The target was a META domain-containing protein.

Target sequence: MKFIKPILLIFSALSLGACSADMIQNSKIENKAVELSQIQQQWILVSVDKQLIPANIRSKLTISAGAKATGTLGCNHFFGAIKLQNNKFKIDKIASTRKMCTGQGNEIEMIVSTVLGNWSELLVNTDKLTLIGQIHRLEYKITP

Starting minibinder sequence: NIDFSNPDDIIEVLKEIMKGAEERLDPEVLDIIIDYLEDIIEGPIDPEEVIEMVEFLYDFVFGD

Predicted structure:
Amino acid sequence: MKFIKPILLIFSALSLGACSADMIQNSKIENKAVELSQIQQQWILVSVDKQLIPANIRSKLTISAGAKATGTLGCNHFFGAIKLQNNKFKIDKIASTRKMCTGQGNEIEMIVSTVLGNWSELLVNTDKLTLIGQIHRLEYKITP
Amino acid sequence: NIDFSNPDDIIEVLKEIMKGAEERLDPEVLDIIIDYLEDIIEGPIDPEEVIEMVEFLYDFVFGD
């Protein structure tokens, strides 16, 4: 009778007191920041710098699970990885075809690729997505 | 990892990437990737650009 080998599971006593003041209050409380899942839809570009784009240009931005972006810049297809941080949006790795567009398509393509490839401010509501870049702004609507 | 100095290894990785894309991505996205690859093949082919393209596609298809 005696097997008392009380364990010494002590260890654990590391709780010296909660020092971890890591409690933080760094609130990301603006957790109402836009989450990527809230914009996972097909978006069609309707204006650049508050001017309607030509009706024959279909510039599309599709946002998918896994932070994937695909679509059309002006006439070229593209795909890439999305970064979304503090309501700022960028496509970090973007690949596209390299065709020459017709009409105003080359200008639209350059503007769209510049805004998408750099950080922009993201604003979104139920049916409108706006990207405010450093020089240009893009407005998208949900694809019907 | 893959030996990118061996052309056969690059082809095998591309086959794996396209199989993964077919399984994981919507058909419209797969069509965009195919169109991109066709455009690249029609132009001058630089081995370093091919390696970068393969790494980018791998991350796009399989990355989170």
């Amino acid at each position: 009778m005696k097997f008392i080998k009380p364990i010494l599971l002590i260890f654990s006593a590391l709780s010296l007191g909660a020092c971890s003041a890591d409690m933080i209050q760094n609130s990301k409380i603006e957790n109402k920041a836009v989450e990527l899942s809230q914009i996972q839809q097909q978006w069609i570009l309707v204006s650049v710098d508050k001017q309607l784009i030509p009706a024959n240009i279909r510039s599309k931005l599709t946002i998918s699970a896994g932070a994937k972006a695909t679509g059309t810049l002006g006439c070229n297809h593209f795909f890439g990885a999305i970064k979304l941080q503090n309501n700022k949006f960028k496509i970090d790795k973007i690949a596209s075809t390299r065709k020459m567009c017709t009409g105003q398509g080359n200008e639209i393509e350059m503007i769209v690729s510049t805004v998408l490839g750099n950080w922009s401010e993201l604003l979104v509501n139920t049916d409108k997505l706006t990207l405010i870049g450093q020089i240009h702004r893009l407005e998208y609507k949900i694809t019907p | 990892n893959i030996d990118f100095s061996n052309p056969d290894d690059i082809i095998e990785v591309l086959k794996e990437i396209m199989k993964g894309a077919e399984e994981r991505l919507d058909p419209e996205v797969l069509d965009i990737i195919i169109d991109y690859l066709e455009d690249i093949i029609e132009g001058p082919i630089d081995p370093e650009e091919v390696i970068e393209m393969v790494e980018f596609l791998y991350d796009f298809v399989f990355g989170d």

Every structure and every effect on binding described here was computed, not measured.

When the binder underwent V29H, its complex with the target was predicted to form less readily. V29, in the binder's second helix, had rested against T70 on a target strand. With histidine there, the binder could not be placed reliably. A larger, more polar ring may have suited the threonine less well than a small aliphatic group did. The starting design remained the current lead.

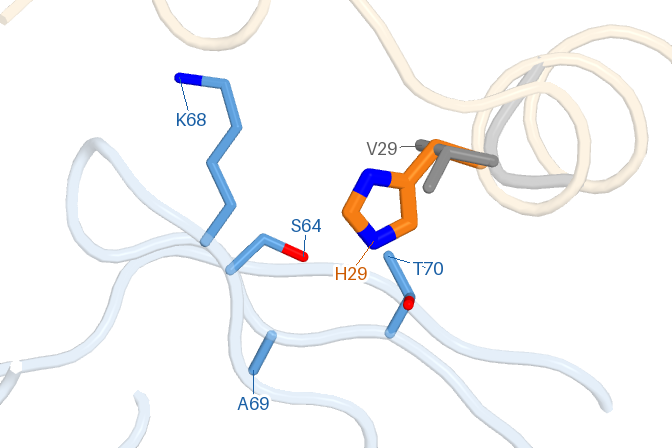
V29H is laid onto the earlier pose near target K68, A69 and T70, with the old side chain gray, the new one orange and target residues blue. Throughout, dashed lines are the polar contacts of just the one model drawn; a bond that most other predictions lack is treated as absent in the text.

The F60I variant was classed as affinity-reducing in the prediction and was set aside. F60, in the binder's third helix, had lain against target K68, F79 and G80, with a backbone hydrogen bond to K68. The variant had no dependable binding geometry. Glycine leaves room for a flat ring to approach a strand, and branched isoleucine probably covered that surface poorly.

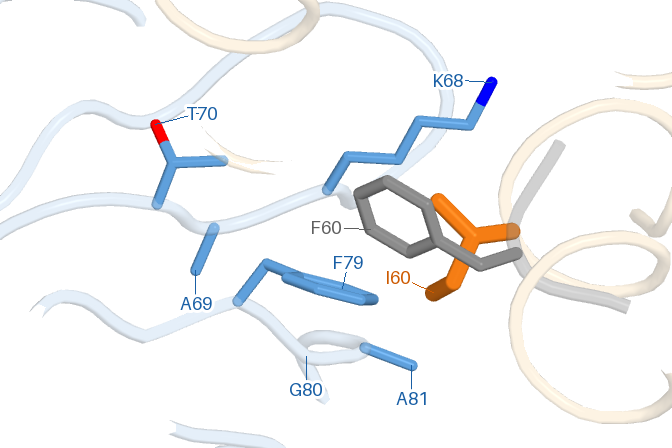
F60I is shown with target K68, T70, F79 and G80.

By the model's reckoning, the Y36M variant was a weaker binder than the current lead. Y36 had reached from the second helix across target F79, A95 and S96, spanning a strand and a loop. Methionine left the binder's placement uncertain. Its flexible chain is hydrophobic, but perhaps could not replace a broad, rigid ring.

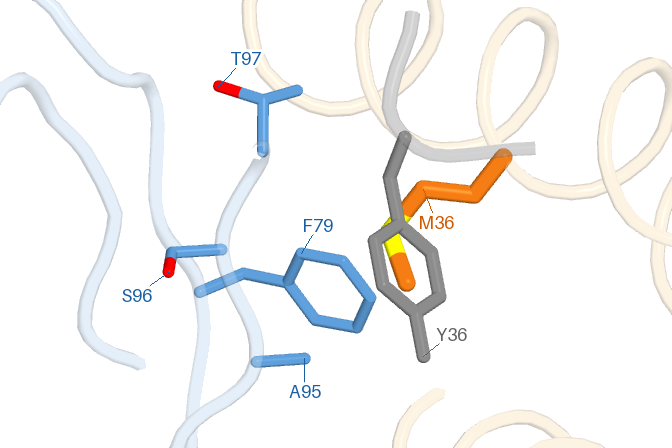
Y36M is laid onto the earlier pose beside target F79, A95 and S96.

With Y36L, the complex was again expected to form less readily than that of the current lead. No trustworthy arrangement emerged to show whether leucine could take over the contacts with target F79, A95 and S96. Together with the methionine result, this suggested that hydrophobicity alone was insufficient, and the binder kept Y36.

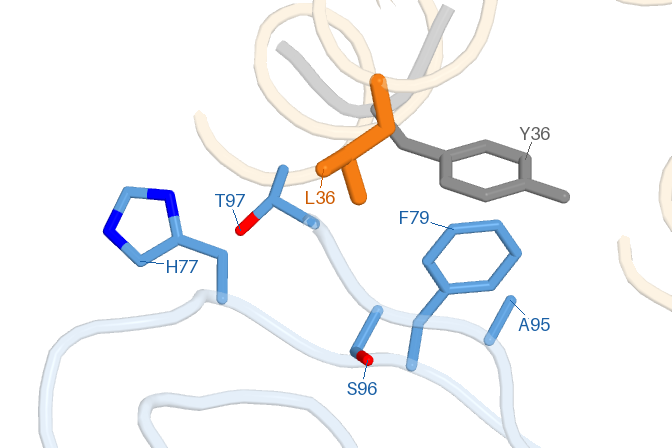
Y36L is overlaid on the earlier pose near target H77, F79, A95 and S96.

For F60E, the computed classification was affinity-reducing. The ring that had covered target K68, F79 and G80 was gone, and the binder's position became unclear. Glutamate can in principle pair with lysine, but here, as with isoleucine, the loss of aromatic surface seemed to matter more. The starting design was still the current lead.

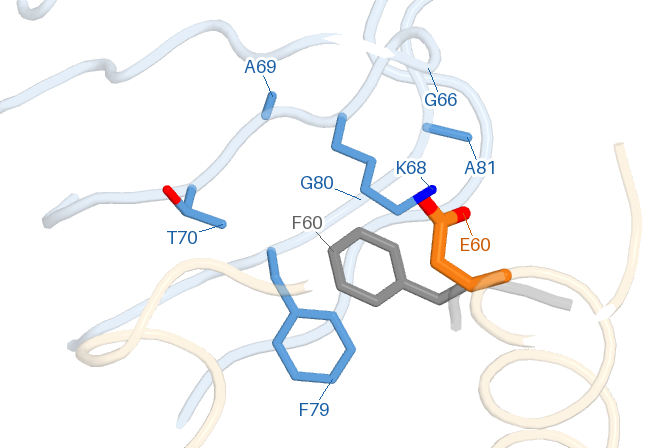
F60E is overlaid on the earlier pose near target K68, F79 and G80.

The model rated the G43R variant a stronger binder than the current lead. G43, in a binder loop, had made no lasting contact, whereas arginine lay against target R98. This brought two positive charges close together. Arginines can nevertheless stack their flat guanidinium groups, and the added packing may have outweighed the repulsion. G43R was carried forward.

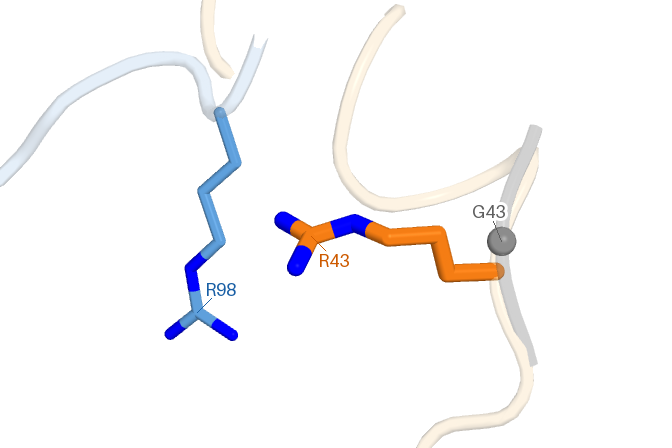
G43R is shown beside target R98.

When the new lead underwent D31E, its complex was predicted to form about as readily as before. Neither aspartate nor glutamate at this second-helix position engaged the target consistently. Lengthening the side chain while keeping its charge apparently altered little, and the change was not kept.

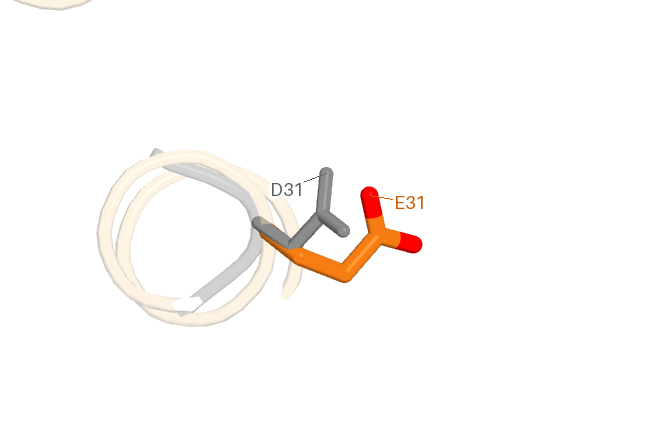
D31E is shown with no target residue near enough to be drawn.

The I32V change was classed as reducing predicted affinity and was dropped. Binder I32, in the second helix, had been touching target H77 and F79. With valine, the binder shifted on the target, and the side chain met T70, F78 and F79 instead. Isoleucine's extra carbon may have helped to seat the helix more favorably.

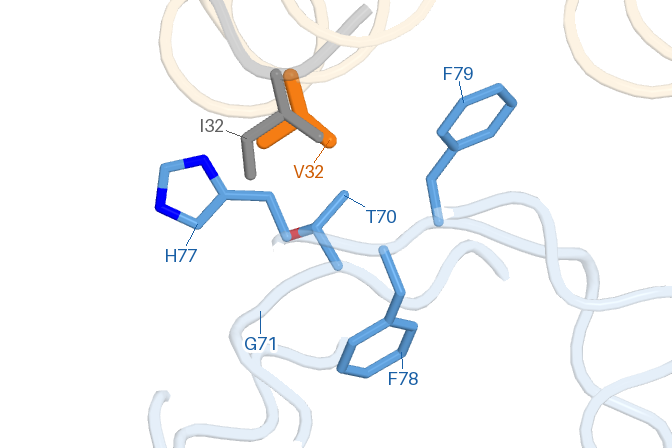
I32V is shown among target T70, H77, F78 and F79.

As modelled, the L25G variant was a far weaker binder than the current lead. L25, in a binder loop, had leaned on target K68, whose long hydrocarbon stem offers a nonpolar surface. The glycine variant could not be positioned with any certainty. Removing the side chain and loosening the backbone could both have contributed, and leucine stayed.

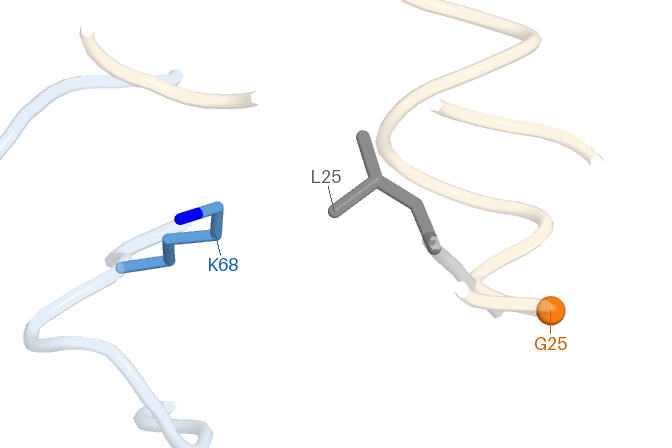
L25G is laid onto the earlier pose beside target K68.

Once the binder underwent F56L, the complex was predicted to form far more readily. F56, in the third helix, had contacted target F79, K93 and A95, and leucine kept K93 and A95 while giving up F79. Elsewhere, binder I32 gained contact with target T70, and binder E49 and D59 formed salt bridges with target R98 and K93, respectively. Binder I33 lost touch with target F79.

The smaller side chain may have let the third helix settle so that its acidic groups reached the target's basic ones. On that reading, the benefit arose largely away from the changed residue. The current lead now carried G43R and F56L.

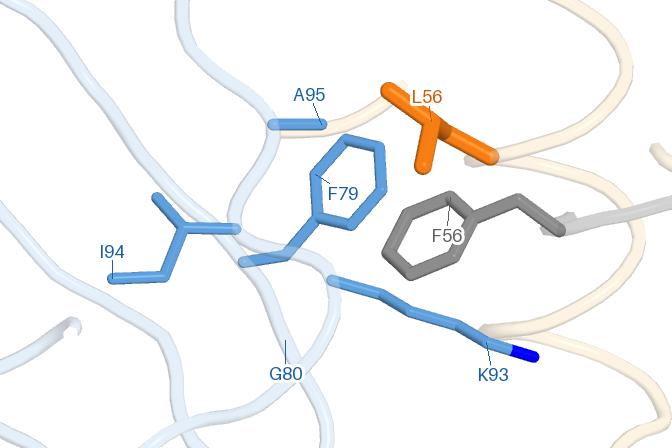
F56L is shown with target F79, K93 and A95.

On this new background, I32V was computed to be strongly affinity-reducing. Binder I32 now touched both T70 and H77 of the target, while valine reached H77 but not T70. Shortening this side chain had thus been unfavorable in both backgrounds, which suggested that its reach mattered. Isoleucine was retained.

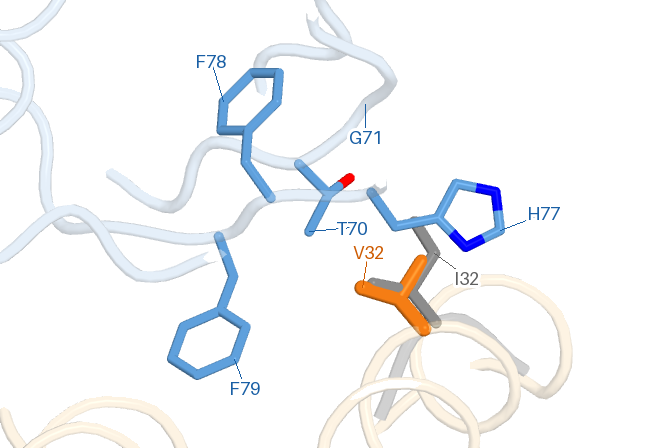
I32V is shown with target T70, G71, H77 and F79.

By the model's estimate, the L25F variant was about as good a binder as the current lead. Phenylalanine rested on target K68 just as leucine had. Set beside the glycine result, this implied that the loop position needed a substantial nonpolar side chain but tolerated different shapes. The change was not adopted.

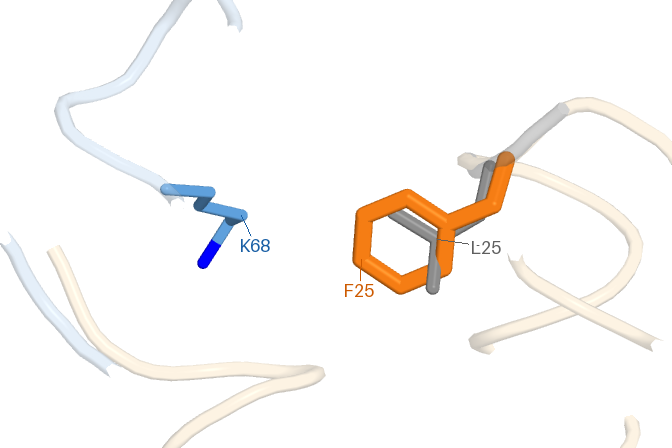
L25F is shown beside target K68, with the old binder laid onto the new pose.

With M53R, the binder was expected to form its complex more readily. M53, in the third helix, had only grazed target S96. Arginine made a hydrogen bond to the backbone of S96 and lay against target R98. It thereby sat near a like charge, while binder R43 ceased to hold its own charge close to R98.

A long hydrogen-bond donor plausibly suited the exposed backbone of this target loop, and binder E49 may have tempered the repulsion. M53R joined G43R and F56L in the current lead.

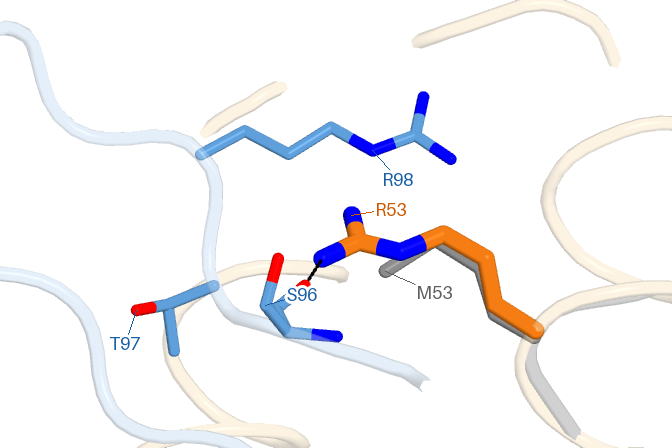
M53R is shown with target S96, T97 and R98.

The prediction classed L57A as affinity-neutral. L57, in the third helix, had sat against target F79, which alanine scarcely reached. Binder I33, however, regained its contact with F79 and may have made up for the loss. The current lead kept leucine.

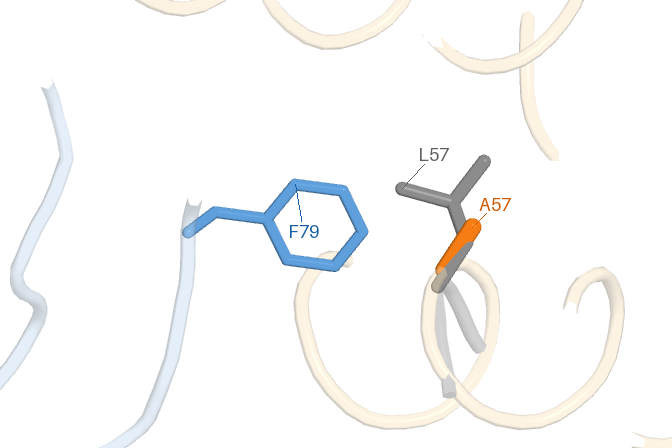
L57A is shown beside target F79.

The E28D variant was modelled as binding about as well as the current lead and was not kept. E28, in the second helix, had formed a hydrogen bond with target Q42, whereas the shorter aspartate only brushed it. That bond probably contributed little, as is common when water can satisfy the same groups.

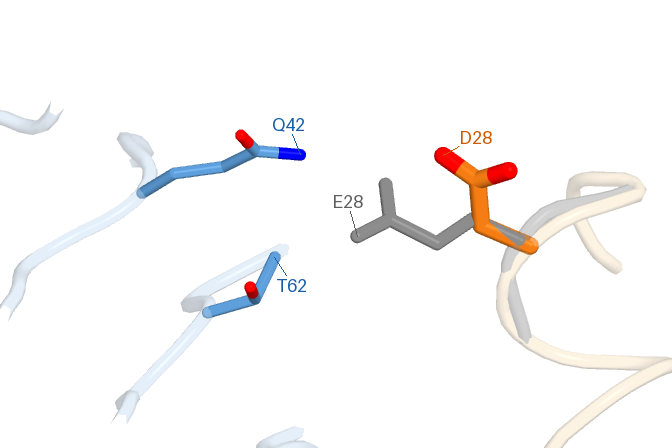
E28D is shown with target Q42 and T62.

After V29I, the complex was predicted to form about as readily as before. Both side chains lay against target T70. The position accepted a slightly larger, branched aliphatic residue although histidine had fared worse, so shape or polarity seemed more important than an added carbon. Valine stayed.

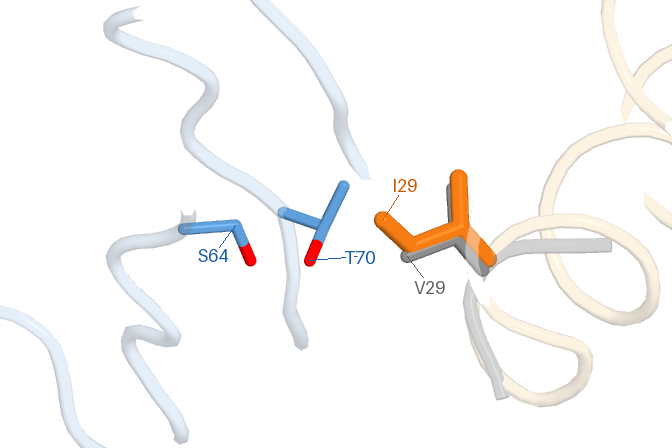
V29I is shown with target S64 and T70.

For D59N, the computed verdict was affinity-neutral. D59, in the third helix, had touched target K93 and formed a salt bridge with it, while asparagine made no persistent contact. This argued against that bridge alone explaining the earlier gain from F56L. The current lead was unchanged.

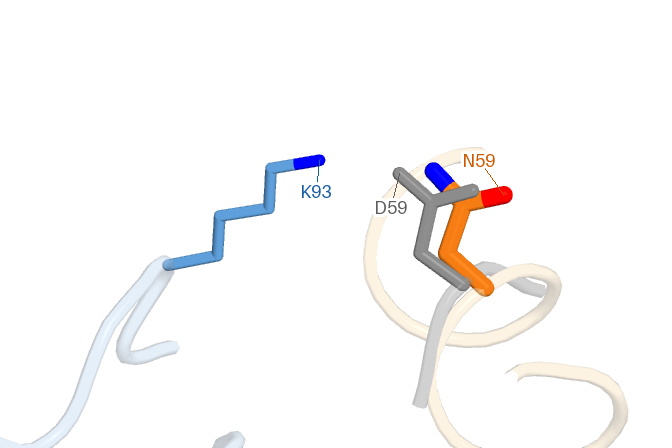
D59N is shown beside target K93.

By the model's reckoning, the L57Y variant was a far weaker binder than the current lead. Tyrosine made only glancing contact with target F79, where leucine had fitted closely. Binder I33 again picked up F79, but binder D35 lost its packing against target H77. Since alanine had also withdrawn from F79 without penalty, the likelier cause was that the bulky phenol disturbed the wider interface. The change was discarded.

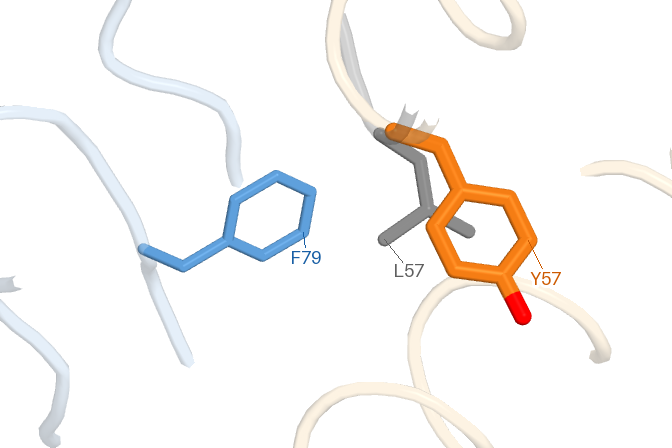
L57Y is shown beside target F79.

When the binder underwent D39N, its complex was expected to form about as readily as that of the current lead. Like aspartate, asparagine at this second-helix position touched target T97 and hydrogen-bonded to the backbone of R98. The negative charge therefore appeared dispensable, and the change was not carried forward.

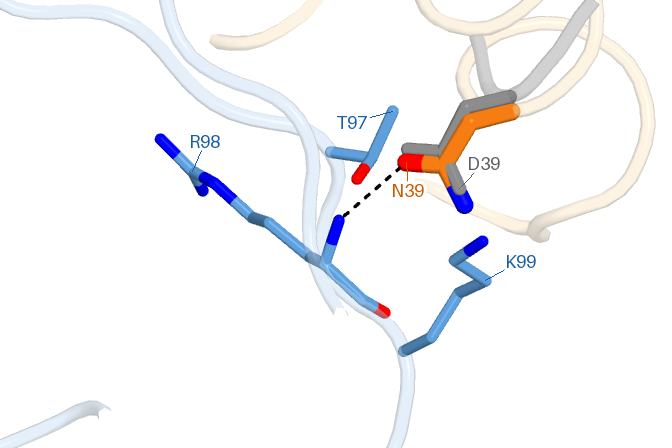
D39N is shown with target T97, R98 and K99.

The best design overall combined G43R, F56L and M53R. It was predicted to bind far better than the starting design, and its interface was modelled with confidence.

Final sequence: NIDFSNPDDIIEVLKEIMKGAEERLDPEVLDIIIDYLEDIIERPIDPEEVIERVELLYDFVFGD

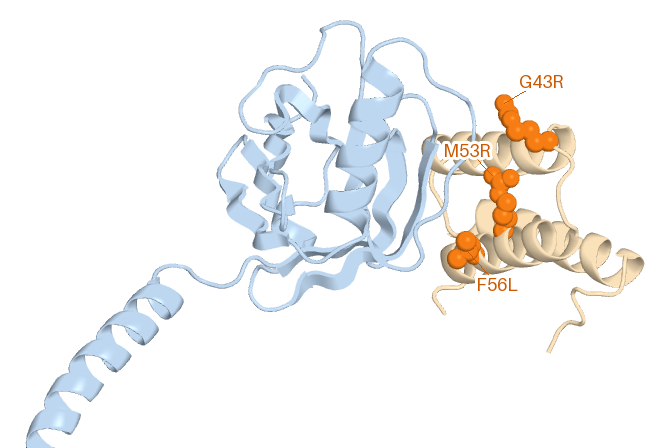
The whole final complex is shown with the target pale blue, the binder pale orange and the side chains changed by G43R, F56L and M53R as orange spheres.

Taken together, the predictions favored a binder that covered the target's strands around K68, T70, H77 and F79 with well-fitted hydrophobic side chains. On the binder, that meant aromatic rings at 36 and 60, isoleucine at 32, valine or isoleucine at 29, and leucine or phenylalanine at 25. More bulk was not always helpful: leucine was much preferred to phenylalanine at 56, and leucine or alanine to tyrosine at 57.

Along the target loop from S96 to R98, the predictions favored arginine at binder position 53 and either aspartate or asparagine at 39, each hydrogen-bonding to the target backbone. Arginine at 43 helped when introduced, though it was not among the final contacts. The polar contacts of binder E28 and D59 could each be given up at little predicted cost. The changes to avoid were replacing the rings at 36 or 60 with non-aromatic side chains, shortening 32, and placing glycine at 25, histidine at 29 or tyrosine at 57.